# Designing a minibinder for a bacterial SCP2 domain-containing protein

The target is an SCP2 domain-containing protein from bacteria.

Target sequence: MSAMSLLFPSAEWARAFREQINASSAYRESAGDWRAGPICFVIRFGEEKTYLRLDLHQGECRAADVVTPQEGEGAPFLISAEYEDWKRLLHGQLDPVRAIWMGKLRVRGDLSLLLRYMRAAQALLACAARVPTRFRDES

Starting binder: SLKELLRRIIRRLRRMKNEEAEGLVPVLEAGLEVLEEREERGEEEEESEEGERPRRLSREAAAIAYQYLKDNQ

Folding the sequences together gives this model.
């Protein structure tokens, strides 16, 4: 679609995502007191899983990368969904809070804490939506 | 009912007009919307995990918000 688009998910995409997060005042304002550790997103495509981990700390993303399953499974928060649901989230076609209620996003970790930060989660998703993105099913 | 409880909590949160309350309202509204959509499809009383999940999570979210209101009265 775009000549400069980045494949979702990929290490290059993760680094661009980090850049967007660190440039976002909306994210920083809503997540300024986050100290609960890294969040790992799990993207399922058939039998394949990609672990994309963000080292979020006090309104900043200190690192973002595709990690091994062992590294990803060790994070205090794992948020898992099918590839198509992640695509809908990134296109603004699925709200993250509704996705949790519907079971399309599955959370491992302290859900009570995560729900208190849903405004931050929506700002984070807005950051992801600003990454020029190419999806596998788009030529 | 759970939907009535959610509506009452949302009204109280909106009257507070602060950042924490603003953050909780969308969570409760999403729960309410999912419950209402399932009712429209006749799935409100479904006992499967798919039917129980929205009710369970909505009760958890309501408890979080209720405790917040109690702590900030």
């Amino acid at each position: 679609m775009s000549a400069m688009s980045l494949l979702f998910p990929s290490a290059e995409w993760a680094r661009a995502f980090r850049e967007q997060i660190n440039a976002s005042s909306a994210y920083r304002e809503s997540a300024g007191d986050w100290r609960a550790g890294p969040i790992c997103f799990v993207i399922r495509f058939g039998e394949e899983k990609t672990y994309l981990r963000l080292d979020l700390h006090q309104g900043e993303c200190r690192a973002a990368d595709v990690v091994t399953p062992q590294e990803g499974e060790g994070a205090p928060f794992l948020i898992s969904a099918e590839y198509e649901d992640w695509k809908r989230l990134l296109h603004g076609q699925l709200d993250p809070v509704r996705a949790i209620w519907m079971g399309k996003l599955r959370v491992r970790g302290d859900l009570s804490l995560l729900l208190r930060y849903m405004r931050a989660a929506q700002a984070l998703l807005a950051c992801a939506a600003r990454v020029p993105t190419r999806f596998r099913d788009e030529s | 009912s759970l939907k009535e409880l959610l509506r009452r909590i949302i009204r109280r949160l909106r009257r507070m007009k602060n950042e924490e309350a603003e953050g909780l309202v969308p969570v409760l509204e999403a729960g309410l919307e999912v419950l209402e959509e399932r009712e429209e499809r006749g799935e409100e009383e479904e006992e499967s995990e798919e039917g129980e999940r929205p009710r369970r999570l909505s009760r958890e979210a309501a408890a979080i918000a209720y405790q917040y209101l109690k702590d900030n009265q």

All structures and effects on binding here are a computational model's predictions, presumably reasonable but not measured.

## The surface around target R98 and W101

What happens when the starting binder, the first reference, takes E19->D, E33->R and E37->Y in helix 2?

Prediction: Predicted affinity decreases sharply, and the changes are dropped. In the reference, binder E33 and E37 form salt bridges with target R98, and binder E19 has a backbone hydrogen bond to target R119. The variant cannot be placed reliably on the target. Removing the acids beside R98 while adding a positive charge is a plausible cause.

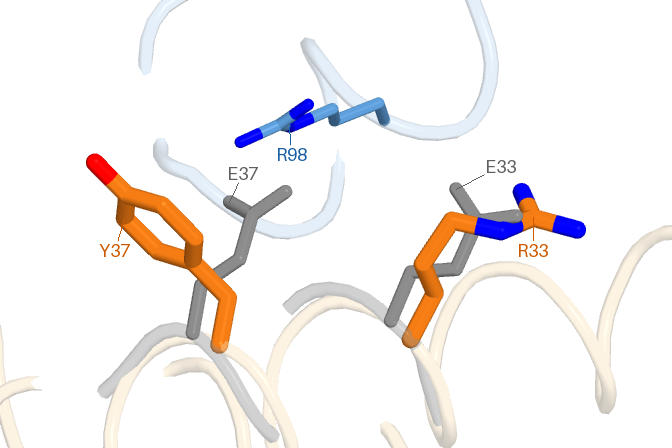
E33->R and E37->Y beside target R98, with old side chains gray, new ones orange and target residues blue. Dashes in these pictures mark polar contacts in a single prediction; a bond that most other predictions lack is treated as absent in the text.

How does the binder fare with P54->M, L57->M and A61->D in helix 3?

Prediction: There is a large decrease in predicted affinity, so the reference stays. Originally, binder L57 rests against target I100 and W101, while binder A61 lies against that tryptophan and P54 grazes it. The variant has no dependable pose. Burying a charged aspartate against an aromatic ring is probably costly, though the methionines may contribute.

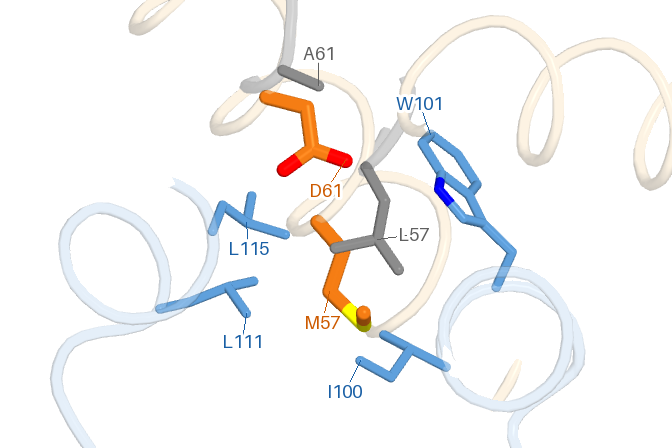
L57->M and A61->D with target I100, W101, L111 and L115.

What do A30->V in helix 2 and E60->K in helix 3 do?

Prediction: Predicted affinity is about the same, and neither change is kept. Valine retains alanine's contacts with target V97 and R98 and also reaches W101, while lysine gives up a faint contact with target L111. Elsewhere, binder E20 gains a salt bridge with target R116, but binder S58 loses its hydrogen bond to W101. Gains and losses may cancel.

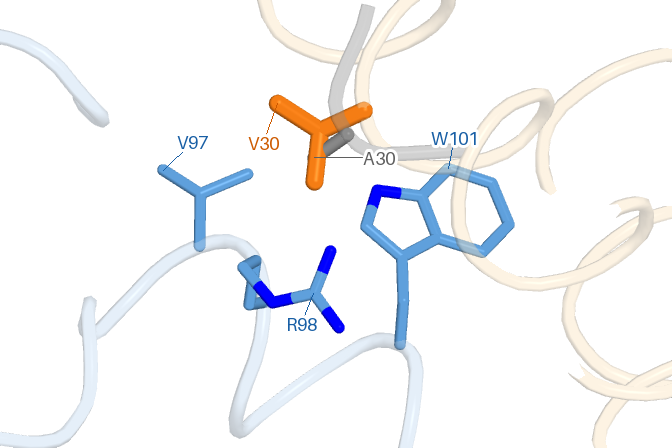
A30->V beside target V97, R98 and W101.

What follows from pairing G31->N in helix 2 with L57->M?

Prediction: Modelled affinity decreases steeply, leaving the starting binder as the reference. Binder G31 only brushes target W101, and binder L57 sits against target I100 and W101. No trustworthy pose emerges for their replacements. Asparagine may crowd a spot where glycine fits, or flexible methionine may be a poor substitute for leucine.

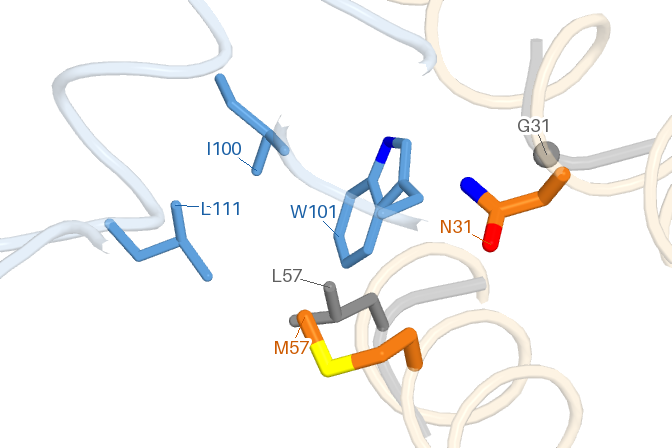
L57->M and G31->N with target I100, W101 and L111.

## The flanks at target R106 and R116

What is the effect of E20->F and A30->V in helix 2 with R53->H in helix 3?

Prediction: Predicted affinity increases greatly, and this variant becomes the reference. Binder E20 has no stable partner, whereas F20 lies against target R116. Binder V30 again reaches target W101. Histidine 53 preserves arginine's hydrogen bond to the target I100 backbone and its packing against target G103 and R106, without holding a full positive charge near R106.

Added aromatic packing and reduced repulsion are both reasonable explanations. The earlier variant containing A30->V makes little difference, which points toward the other changes, but none is tested alone.

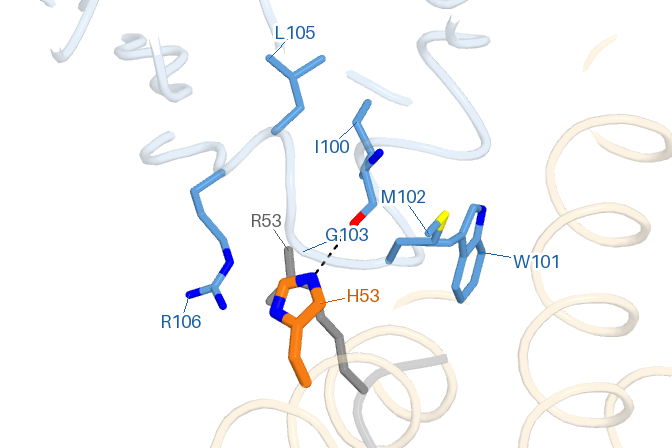
R53->H among target residues including I100, G103 and R106.

Where do E49->D, S58->N and I64->V, all in helix 3, take the design?

Prediction: A large decrease in computed affinity results, and the variant is set aside. The shorter acid at binder position 49 loses the salt bridge with target R106. Binder I64 touches target L111, S112 and L115, but valine keeps only S112. Asparagine 58 presses against target W101, which serine only skims, and binder H53 loses its hold on target I100, G103 and R106. Extra bulk at 58 may displace the helix, although the changes cannot be separated.

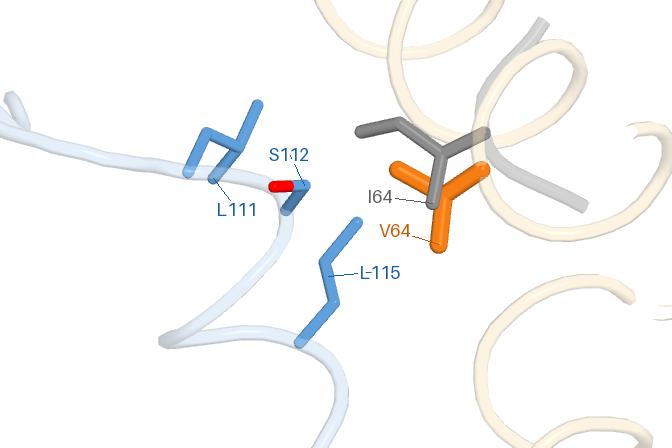
I64->V beside target L111, S112 and L115.

How do E22->R in helix 2 and S58->G compare with the reference?

Prediction: Predicted affinity increases, and both changes are carried forward. Binder position 22 makes no lasting target contact before or after, and glycine 58, like serine, only skims target W101. The contacts do not explain the gain.

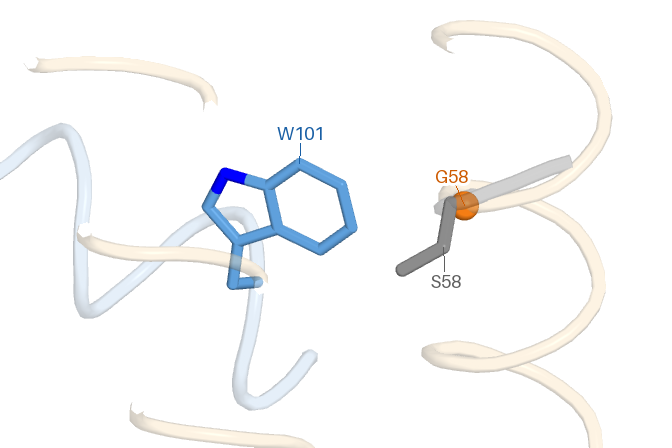
S58->G next to target W101.

## The patch from target L111 to R119

What comes of E60->K, A61->I and D71->E in helix 3?

Prediction: Expected affinity decreases, so the reference stands. Isoleucine 61 adds target L115 to alanine's contact with W101. Binder position 60 still grazes target L111, and 71 remains without a partner. Although binder E33 gains a salt bridge with target R98, binder V27, V30 and E49 lose contacts with target M118, W101 and R106, respectively. The bulkier isoleucine may shift how the helices sit.

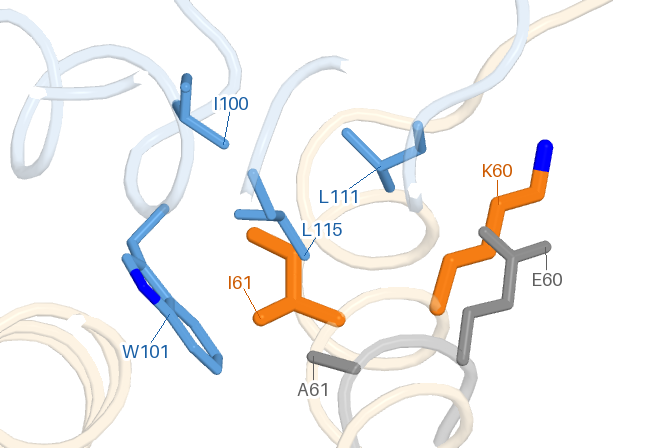
A61->I and E60->K with target I100, W101, L111 and L115.

What if G23->I in helix 2 joins E49->D and P54->I in helix 3?

Prediction: The variant shows an increase in predicted affinity and becomes the reference. Isoleucine 23 reaches target M118, where glycine has no steady contact, and isoleucine 54 turns proline's glancing touch on target W101 into packing. Here binder D49 keeps the salt bridge with target R106, so the shorter acid can reach.

Both isoleucines supply nonpolar surface, and replacing glycine and proline may also steady the helices. Their separate shares are unknown.

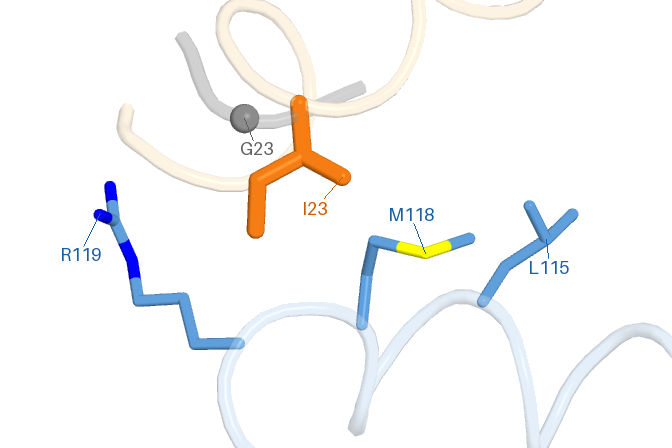
G23->I beside target L115, M118 and R119.

How does the binder respond to L24->Y in helix 2 with G58->A and I64->Y?

Prediction: Its predicted affinity decreases, and the changes are discarded. Tyrosine 24 keeps leucine's contact with target L115 and adds R116, while alanine 58 meets target W101 more closely than glycine. Tyrosine 64 retains target S112 but trades L111 and L115 for R116. Binder R22 also comes near the like-charged target R119. The large rings may fit this patch less well than the aliphatic side chains.

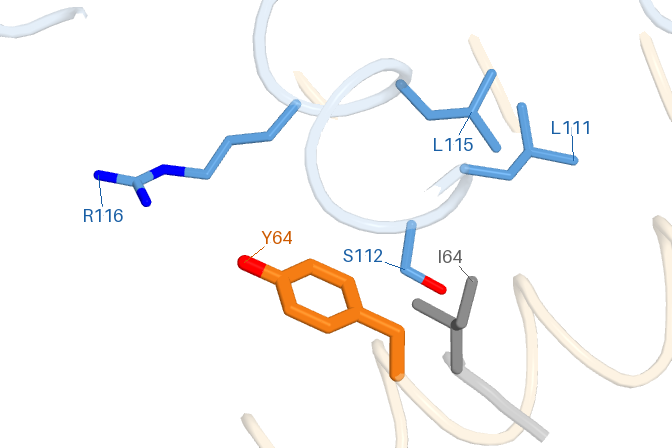
I64->Y with target L111, S112, L115 and R116.

## The charged rim and the nonpolar centre

What do E33->W in helix 2 and H53->F and L57->E in helix 3 bring?

Prediction: Predicted affinity decreases sharply, so none is kept. Phenylalanine cannot make binder H53's hydrogen bond to the target I100 backbone and only brushes R106. Glutamate 57 abandons leucine's place against target I100 and W101 for R106 and V107, hydrogen bonding to the V107 backbone. Tryptophan 33 loses a faint contact with target R98, and binder D49 loses its salt bridge. Putting charge into the nonpolar centre while removing a polar anchor probably shifts the binder.

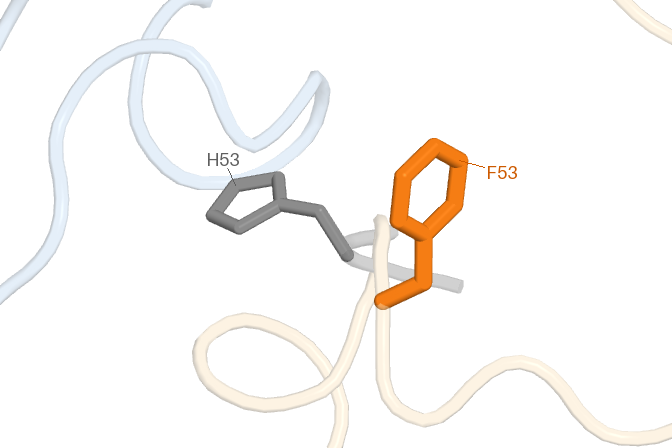
H53->F, with the old binder laid onto the new pose and no target residue close enough to be drawn.

What results from combining E19->Q, F20->K and I64->Y?

Prediction: Computed affinity decreases, and the reference is unchanged. Neutral glutamine cannot keep binder E19's salt bridge with target R119. Lysine loses binder F20's packing against target L115 and R116, and its charge probably suits this arginine-rich edge poorly. Tyrosine 64 again lacks isoleucine's contact with target L111. Any of these losses could contribute.

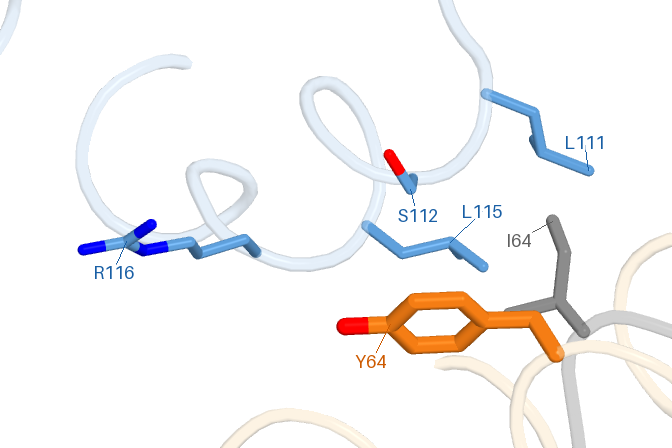
I64->Y beside target L111, S112, L115 and R116.

How do E19->V and L24->I in helix 2 affect the design?

Prediction: Predicted affinity holds roughly level, and the reference stays. Valine replaces the salt bridge to target R119 with a light touch, while isoleucine keeps leucine's contact with target L115. Binder I23 and V27 gain contacts with target R119 and M118, respectively, which may compensate. The salt bridge appears dispensable here.

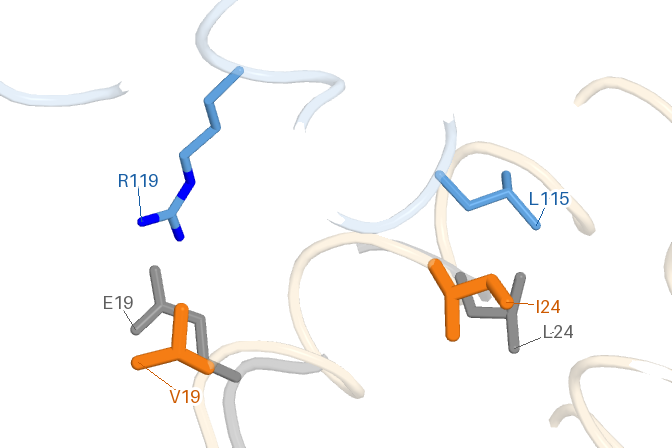
L24->I and E19->V with target L115 and R119.

What happens with E33->R, D49->L and L57->V together?

Prediction: Modelled affinity decreases, and the changes are dropped. Leucine 49 has no charge to pair with target R106. The shorter valine 57 keeps target W101 but no longer reaches I100, and arginine 33 loses glutamate's slight contact with target R98. The missing salt bridge and thinner packing are both plausible causes.

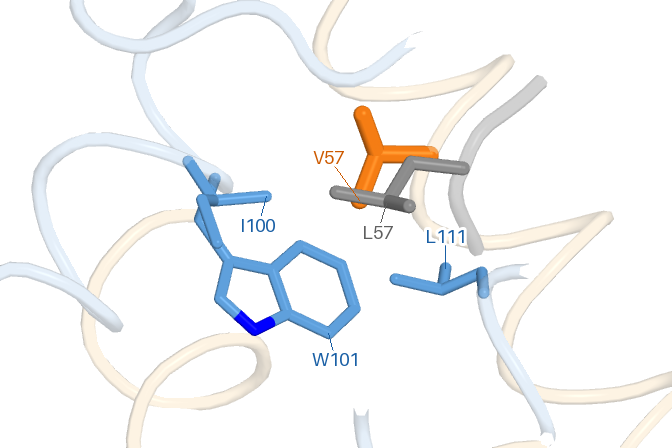
L57->V with target I100, W101 and L111.

What about L5->Y in helix 1, E44->D in a loop and E50->A in helix 3?

Prediction: There is little change in predicted affinity, and the reference remains. Binder positions 5 and 44 have no consistent target partner in either form, and alanine 50, like glutamate, only grazes target M102. These side chains probably contribute little to the interface.

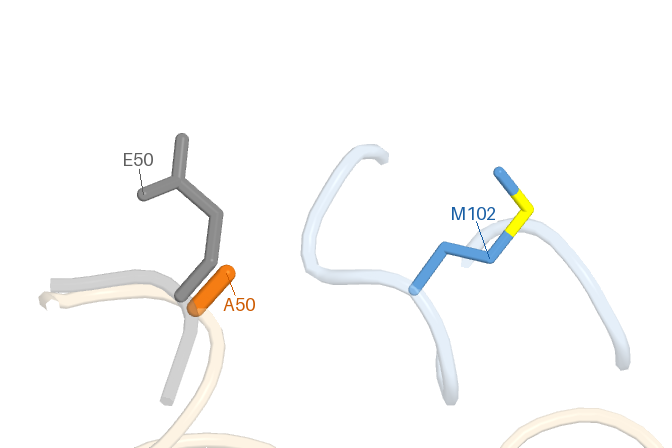
E50->A next to target M102.

Where do I54->V and I64->V in helix 3 lead?

Prediction: Expected affinity is essentially unchanged, and neither change is adopted. Valine 54 only skims target W101, where isoleucine packs, but valine 64 keeps target L111, S112 and L115. This suggests that I64->V alone does not account for the steep decrease in the earlier variant containing it. With D49 also tolerated, S58->N is the likeliest cause there.

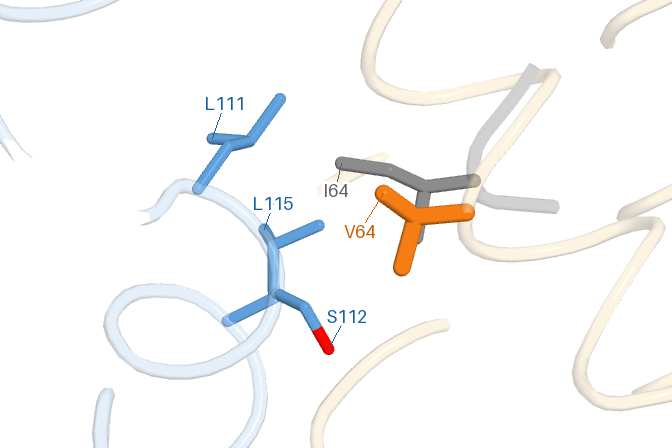
I64->V with target L111, S112 and L115.

## The whole interface

The best design overall carries E20->F, E22->R, G23->I, A30->V, E49->D, R53->H, P54->I and S58->G. Its predicted affinity is far higher than the starting binder's, and its interface is modelled with confidence.

Final binder: SLKELLRRIIRRLRRMKNEFARILVPVLEVGLEVLEEREERGEEEEESDEGEHIRRLGREAAAIAYQYLKDNQ

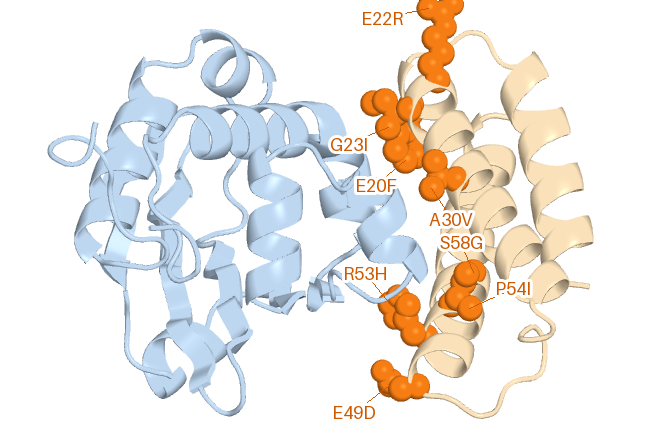
The final complex, with the target pale blue, the binder pale orange and side chains that differ from the start as orange spheres.

The predictions favor a nonpolar cradle around target W101, formed by binder V30, V34, I54, L57 and A61, with small residues at 31, 58 and 61. They also favor covering the target's L111 to M118 patch with an aromatic at binder position 20 and aliphatic side chains at 23, 24, 27 and 64.

At the rim, the favored pattern is acids at binder positions 37 and 49, facing target R98 and R106, and a largely neutral hydrogen bond donor at 53 for the target I100 backbone. The acid at 19 seems optional.

Since the changes come in groups, the cautions are inferences: avoid charge at binder positions 57 and 61, replacing L57, extra bulk at 31, 58 or 61, tyrosine at 64, and positive side chains facing the target's arginines.